Mutations in a minibinder against a Kwoniella metallo-beta-lactamase domain-containing protein

The binder covers a surface made largely of β-strands and adjoining loops, where exposed hydrophobic side chains lie among polar and charged ones. This surface belongs to a metallo-beta-lactamase domain-containing protein from Kwoniella.

Target sequence, possibly one domain of the protein: MSITVEFHEVVSLPHQQDIFQTTVEVDWFKPFANAFGAVHKRGHPGHHQSPFSYQYIVERPHGGGMMLIDPSLSPVRLGLDQVPDLKIWVVTRGD

Starting sequence of the 63-residue binder: SFSFEEGGYREINDPEAQRLLRMILSLRDKMRRQGGRASREDRRELARLFREFRRAIRRNYRQ

Modelled complex:
């Protein structure tokens, strides 16, 4: 059982030209940080910062506010296992 | 790291953080429409906005 998640990386470094974006199937019981870390390392092979140290932000479906989520939790634990097209913004390479 | 409420969420309700996030998303959308031709000025501004956003979040929600 899985959900479709669109991860949007947003970096704070001024010289980076591209914004990393990827869509993956995330197992209902897999922590979001593990799911993001797996695909992020594939896109950035030399990158070693822990995916648990990033900030993960979900946008409300109706355009209201944004929420930080605990990335050590899974879709089921966060009650997100039934969301059809979940977008998660991940703030990386922060200082 | 950040502290989270029961259920693993924390609402971003600080007005400054909300304003910064809206500016970030607007600028990101502009840059995505431009593709690889996004200006150096826009990239710098995006980085600045994220630094300010992270500071606002750390001030109000870090435990």
């Amino acid at each position: 059982m899985s959900i479709t998640v669109e991860f949007h990386e947003v970096v704070s470094l001024p010289h980076q030209q591209d914004i990393f974006q990827t869509t993956v199937e995330v197992d209902w019981f897999k922590p979001f940080a593990n799911a993001f870390g797996a695909v992020h390392k594939r896109g950035h092979p030399g990158h070693h910062q822990s995916p648990f140290s990033y900030q993960y932000i979900v946008e409300r479906p109706h355009g209201g506010g944004m929420m930080l989520i605990d990335p050590s939790l899974s879709p089921v634990r966060l009650g997100l296992d039934q969301v059809p097209d979940l977008k998660i913004w991940v703030v990386t390479r922060g200082d | 790291s950040f502290s989270f409420e029961e259920g693993g969420y924390r609402e971003i309700n600080d007005p400054e953080a909300q304003r910064l996030l809206r500016m970030i998303l607007s600028l990101r959308d502009k840059m995505r429409r431009q593709g690889g031709r996004a200006s150096r000025e826009d990239r710098r501004e995006l980085a600045r906005l994220f630094r300010e956003f992270r500071r606002a979040i750390r001030r109000n929600y870090r435990q």

A short binder strand and its flanking loops run along target residues M66 to D70, while two helices rest against target V10, Q17, I19, I57, W89 and V91. All structures and effects described here come from computation, and none has been measured experimentally. Mutations are always in the binder, and each design is made from and compared with the working design, the best obtained up to that point.

1. G8->S and Y9->Q alter the beginning of the binder strand. G8 makes a backbone hydrogen bond with target D70, while Y9 lies against target M67, I69 and L78 and hydrogen-bonds to the L78 backbone. The pair is predicted to be deleterious and is dropped. No reliable binding mode emerges. Losing either the flexibility of glycine or the broad aromatic surface of tyrosine could be responsible.

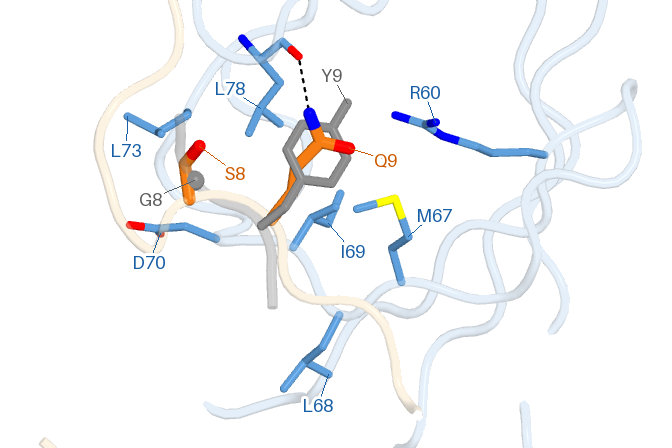
G8->S and Y9->Q near target M67, I69, D70 and L78, with old side chains in gray, new ones in orange and target residues in blue. Dashes in these pictures mark polar contacts in a single prediction; a bond that most other predictions lack is treated as absent in the text.

2. R10->Q is combined with R28->A. R10 pairs through its backbone with target L68, and R28, in the first helix, hydrogen-bonds to target H8 and contacts I19 and W89. The predicted effect is neutral, so the working design stands. Q10 keeps the backbone bond, which needs no particular side chain, and A28 retains only target W89. A new salt bridge from binder R43 to target D18 may offset the losses.

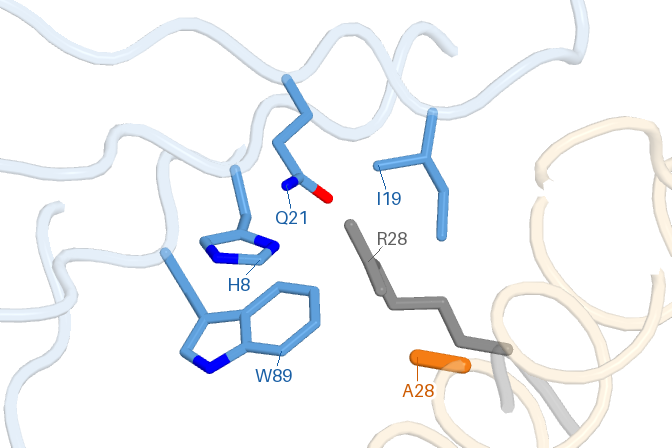
R28->A beside target H8, I19, Q21 and W89.

3. F4->Y adds a hydroxyl to a loop residue whose ring rests on target L68, I69 and D70. The modelled interface is essentially unchanged, and F4 stays. Tyrosine preserves the packing and adds a hydrogen bond to the target I69 backbone, which perhaps only repays the cost of removing the hydroxyl from water.

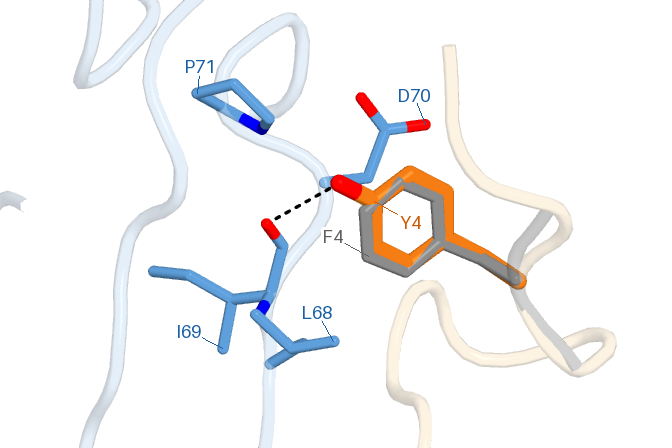
F4->Y against target L68, I69, D70 and P71.

4. F2->L, I12->V and R58->T each shorten a side chain. F2 contacts target Q55, R58 grazes target D95, and I12 sits among target I57, M66, M67 and L68, pairing with the M66 backbone. Together they are expected to hurt and are discarded. The complex cannot be modelled with confidence. Reduced hydrophobic packing at position 12 is a plausible cause, although it is not isolated.

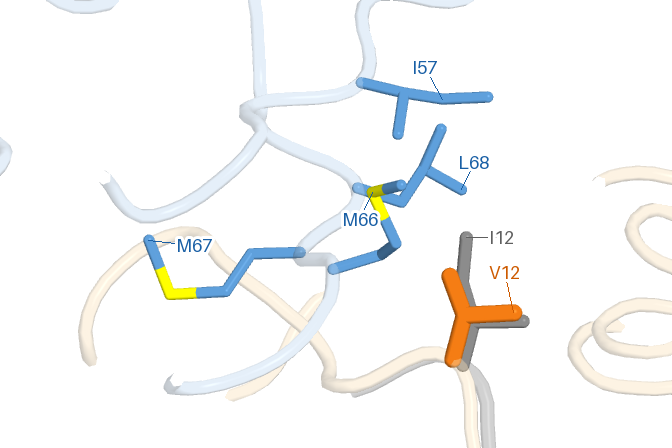
I12->V among target I57, M66, M67 and L68.

5. G8->N replaces the glycine bonded to target D70, and I57->Y changes a second-helix residue with no persistent target contact. The modelled interface deteriorates, leaving the working design in place. With no dependable pose to inspect, a disturbed loop at position 8 cannot be distinguished from crowding by the new tyrosine.

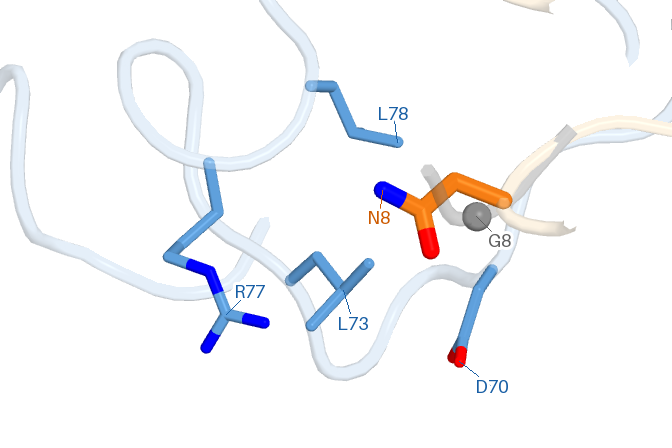
G8->N near target D70, L73, R77 and L78.

6. L25->F, R32->S and R44->I span both helices. L25 packs against target M66 and W89, whereas R32 and R44 only brush target Q21 and P14, respectively. The set is predicted to be neutral and is not retained. F25 makes marginal contact with target E59 and M66, and the other two make no lasting contact, suggesting that this interface depends little on the original three side chains.

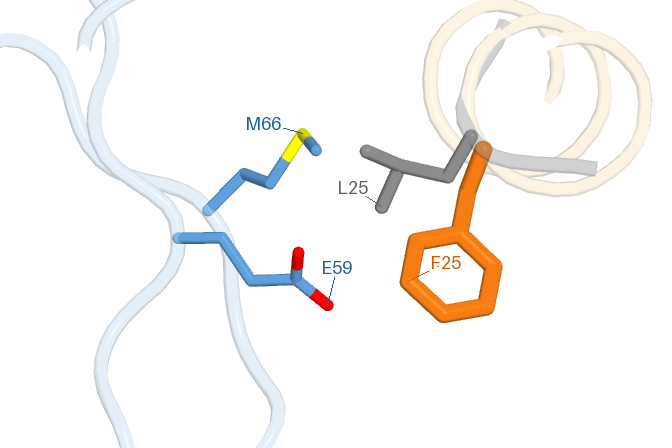
L25->F near target E59 and M66, with the old binder superposed on the new pose.

7. A47->L and F53->L place leucines in the second helix, where A47 lightly touches target S12 and F53 meets target I57. Little change is expected, and neither is kept. Neither leucine engages the target consistently, so the contact made by the F53 ring appears dispensable in this background.

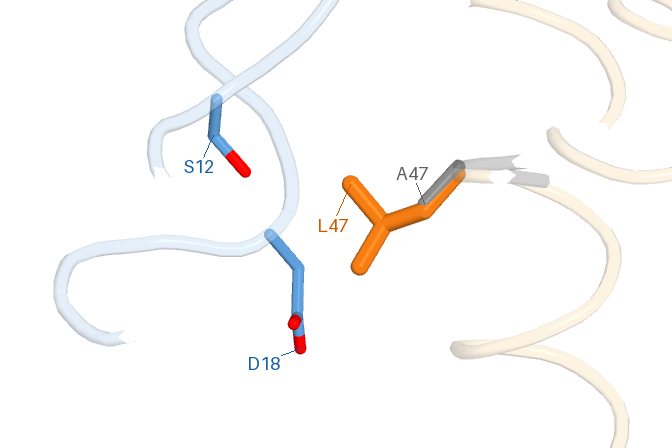
A47->L near target S12 and D18, with the old binder superposed on the new pose.

8. F4->L removes the ring lying over target L68 to D70, and R28->E reverses the charge of the residue contacting target H8, I19 and W89. The prediction is deleterious, and the design is set aside. No convincing complex is obtained. Since design 2 tolerates the loss of R28, suspicion falls on the missing ring, though glutamate could bring a penalty of its own.

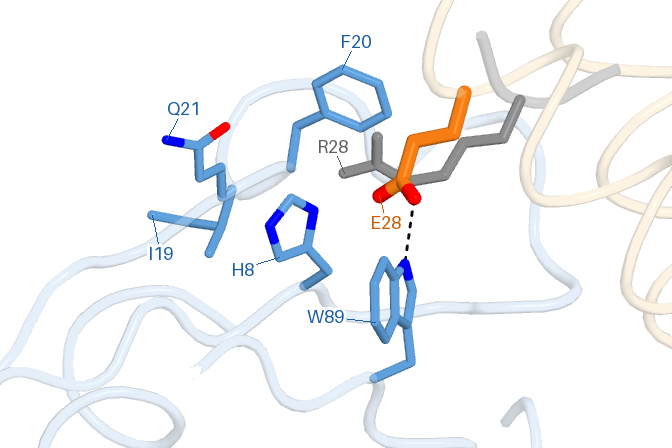
R28->E beside target H8, I19, Q21 and W89.

9. R43->K exchanges one basic residue for another at a position touching target Q17. It is predicted to be neutral, and arginine remains. Lysine keeps the contact and adds a hydrogen bond to the target Q17 backbone. Either long, positive side chain seems to serve here.

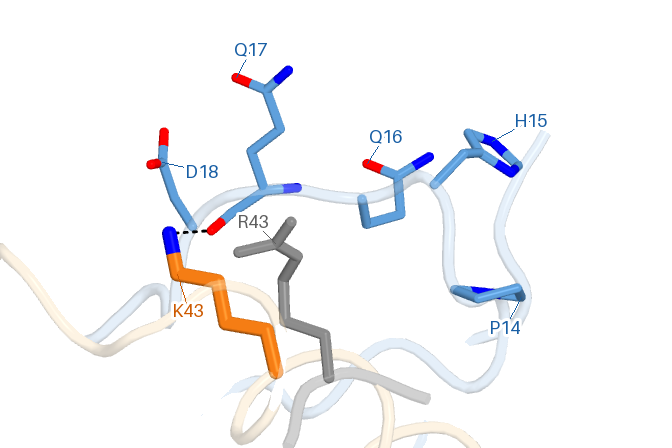
R43->K alongside target residues P14 to D18.

10. E11->P, R28->L and R54->I remove three charges. E11 skims target R60, M66 and M67, R28 contacts target H8, I19 and W89, and R54 lies on target V91 and G94. The modelled interface neither improves nor deteriorates, so the working design is unchanged. P11 packs against target M67, L28 against W89, and I54 against Q55, I57 and V91. These largely nonpolar contacts may be offset as binder I12 loses target I57 and its backbone bond to target M66.

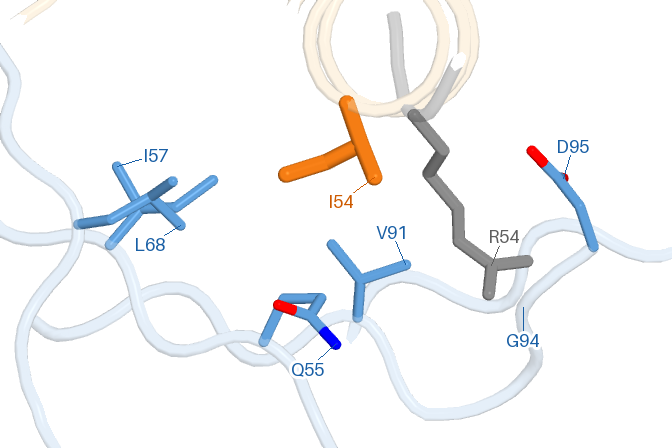
R54->I near target Q55, I57, V91 and G94.

11. F4->V shrinks the residue covering target L68 to D70, while R43->W puts a bulky ring in place of the arginine touching target Q17. This combination is expected to hurt and is not pursued. The binder's placement becomes uncertain. As in design 8, an aliphatic residue at position 4 accompanies the decline, although the tryptophan may contribute.

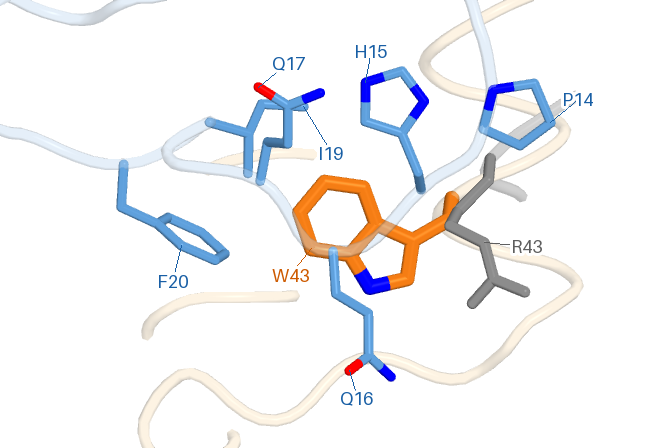
R43->W near target P14, H15, Q16 and Q17.

12. F50->I changes a second-helix residue that rests on target V10. The modelled interface improves greatly, and this becomes the working design. I50 packs against target Q17, D18 and I19. Binder I57 gains contact with target Q55, binder R54 bonds to the target T92 backbone, and binder F53 moves from target I57 to M66, while binder F2 leaves target Q55. The smaller, branched side chain probably lets the helix settle into a better fit.

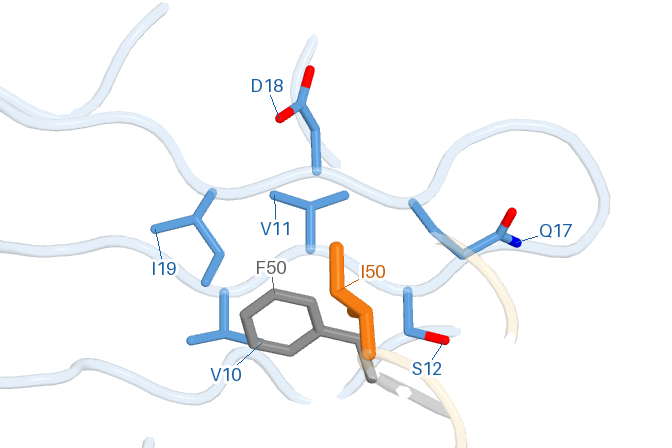
F50->I near target V10, S12, Q17, D18 and I19, with the old binder superposed on the new pose.

13. R54->L replaces an arginine that now contacts target S12, V91 and R93 and hydrogen-bonds to the backbones of T92 and R93. The mutation is predicted to be deleterious, so R54 stays. Leucine keeps target S12 and V91 but cannot form those bonds, and binder F53 loses target V10 and M66. The bonds probably matter in this arrangement. R54 lacked them before F50->I, which may explain why design 10 tolerates isoleucine.

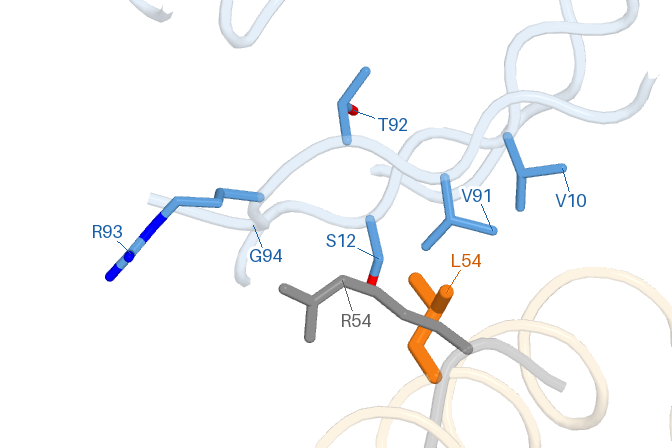
R54->L beside target S12, V91, T92 and R93.

14. F4->Y is tried in the I50 background, where F4 covers target L68, I69, D70 and P71. The predicted effect is neutral, and it is not adopted. The ring holds its contacts and the hydrogen bond to the target I69 backbone reappears, again implying that the hydroxyl alone adds little.

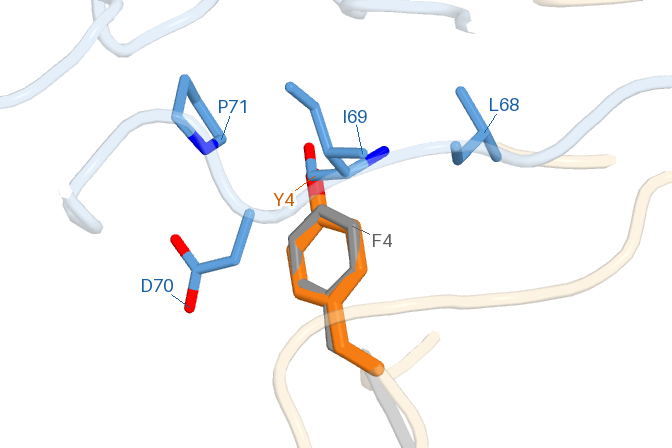
F4->Y over target L68, I69, D70 and P71.

15. Y9->D, A47->Y and R54->F are introduced together. Y9 contacts target M67, I69 and L78, A47 now touches target Q17, and R54 bonds to the target T92 and R93 backbones. The modelled interface deteriorates sharply, and the design is abandoned. No trustworthy pose remains. A charge on a hydrophobic patch, crowding at position 47 and the loss of arginine's hydrogen bonds could all contribute.

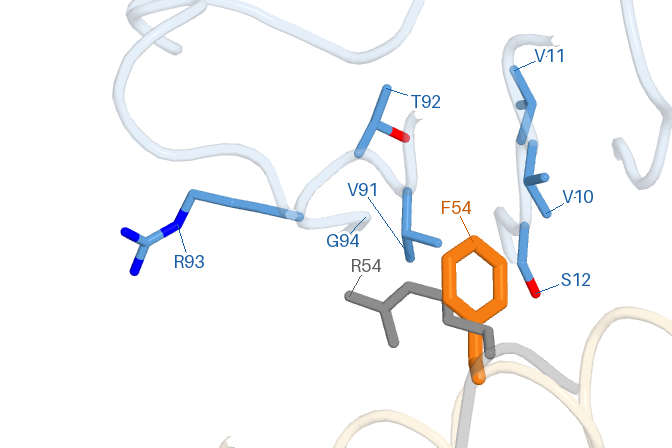
R54->F near target S12, V91, T92 and R93.

16. L25->E and R28->D make the first helix more acidic. L25 rests on target W89, and R28 by now only grazes target H8, I19 and Q21. The pair is predicted to be beneficial, and both enter the working design. E25 forms a salt bridge with target K87 while still packing on W89, and D28 contacts target I19. Binder I24 gains target I19 and W89, and binder R32 bonds to the target I19 backbone. Charge complementarity with target K87 is a likely contributor, but neither mutation is tested alone.

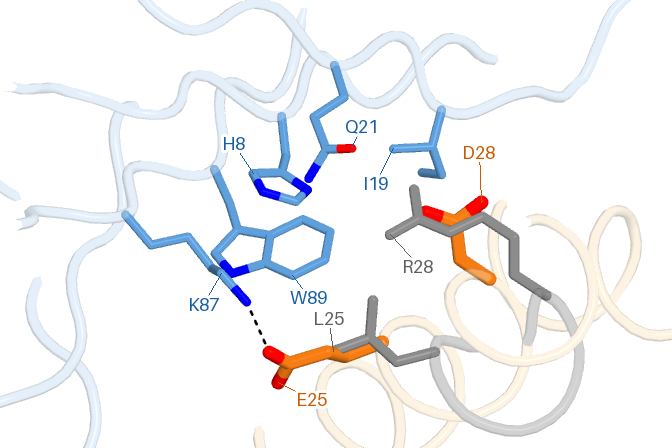
L25->E and R28->D near target I19, Q21, K87 and W89.

17. F4->Y is combined with Q18->I and R62->A. F4 covers target L68 to P71, Q18 contacts target M66, and R62 has no stable partner. The combination is expected to help and is carried forward. Y4 bonds to the target I69 backbone, I18 makes no steady contact, and A62 just reaches target Q55. Binder R22 gains a salt bridge with target E59. Because F4->Y alone was neutral earlier, the gain may be indirect, and the contacts do not identify the mutation responsible.

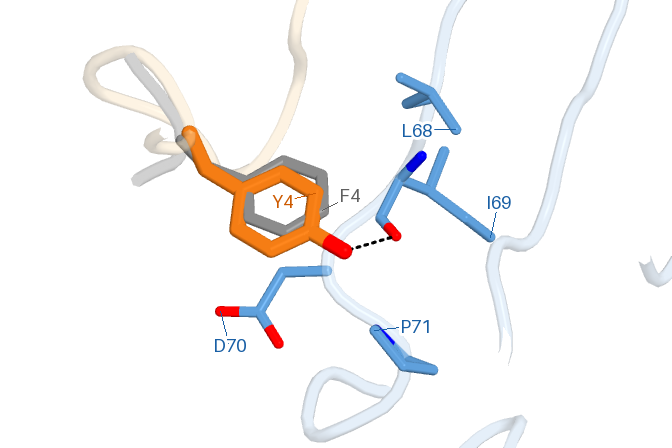
F4->Y next to target L68, I69, D70 and P71.

18. G8->Y, E11->W and L21->M alter the residues contacting target D70, target M67, and target M66 and W89, respectively. They are predicted to be strongly deleterious and are not kept. Y8 retains its backbone bond and reaches target L73 and R77, W11 spreads over target R60 and G65 to M67, and M21 keeps its partners. However, binder Y4 loses target L68 and I69, and binder E25 approaches the like-charged target E59. The added bulk may displace the loop, costing more than the new contacts return.

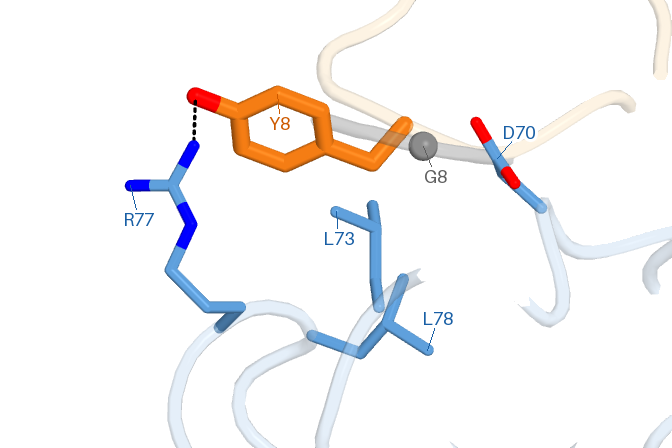
G8->Y near target D70, L73, R77 and L78.

The best design overall is design 17, which carries F4->Y, Q18->I, L25->E, R28->D, F50->I and R62->A. Its interface is confidently modelled and predicted to be far better than the starting one.

Final sequence: SFSYEEGGYREINDPEAIRLLRMIESLDDKMRRQGGRASREDRRELARLIREFRRAIRRNYAQ

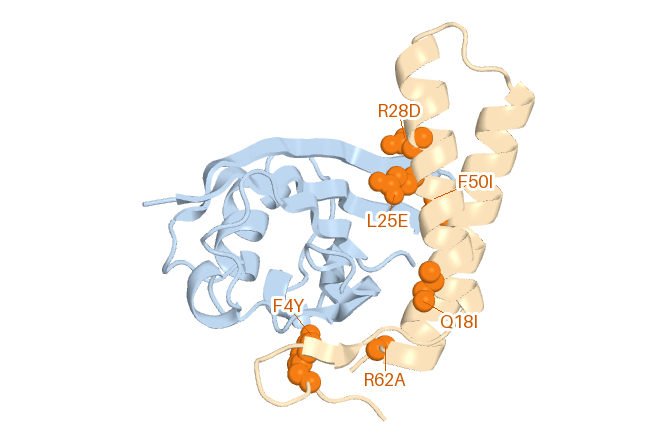
The final complex, with the target in pale blue, the binder in pale orange and side chains that differ from the start as orange spheres.

The predictions favor a binder whose positions 8, 10 and 12 pair through the backbone with target D70, L68 and M66. Around this strand they favor an aromatic ring at binder position 4, glycine at 8, tyrosine at 9 and isoleucine at 12. Designs with aliphatic residues at 4 or replacements at 8, 9 or 12 all fare worse, though always alongside other mutations.

The clearest preferences lie in the second helix: isoleucine over phenylalanine at binder position 50, facing target Q17 to I19, and, with it, arginine over leucine at 54 to bond to the backbone around target T92. In the first helix, the favored arrangement has binder L21 and I24 against target W89, acidic residues at 25 and 28, and salt bridges from binder E25 to target K87 and binder R22 to target E59. The predictions argue against adding bulk around the strand simply to gain contacts, especially if it draws the ring at binder position 4 away from target L68 and I69.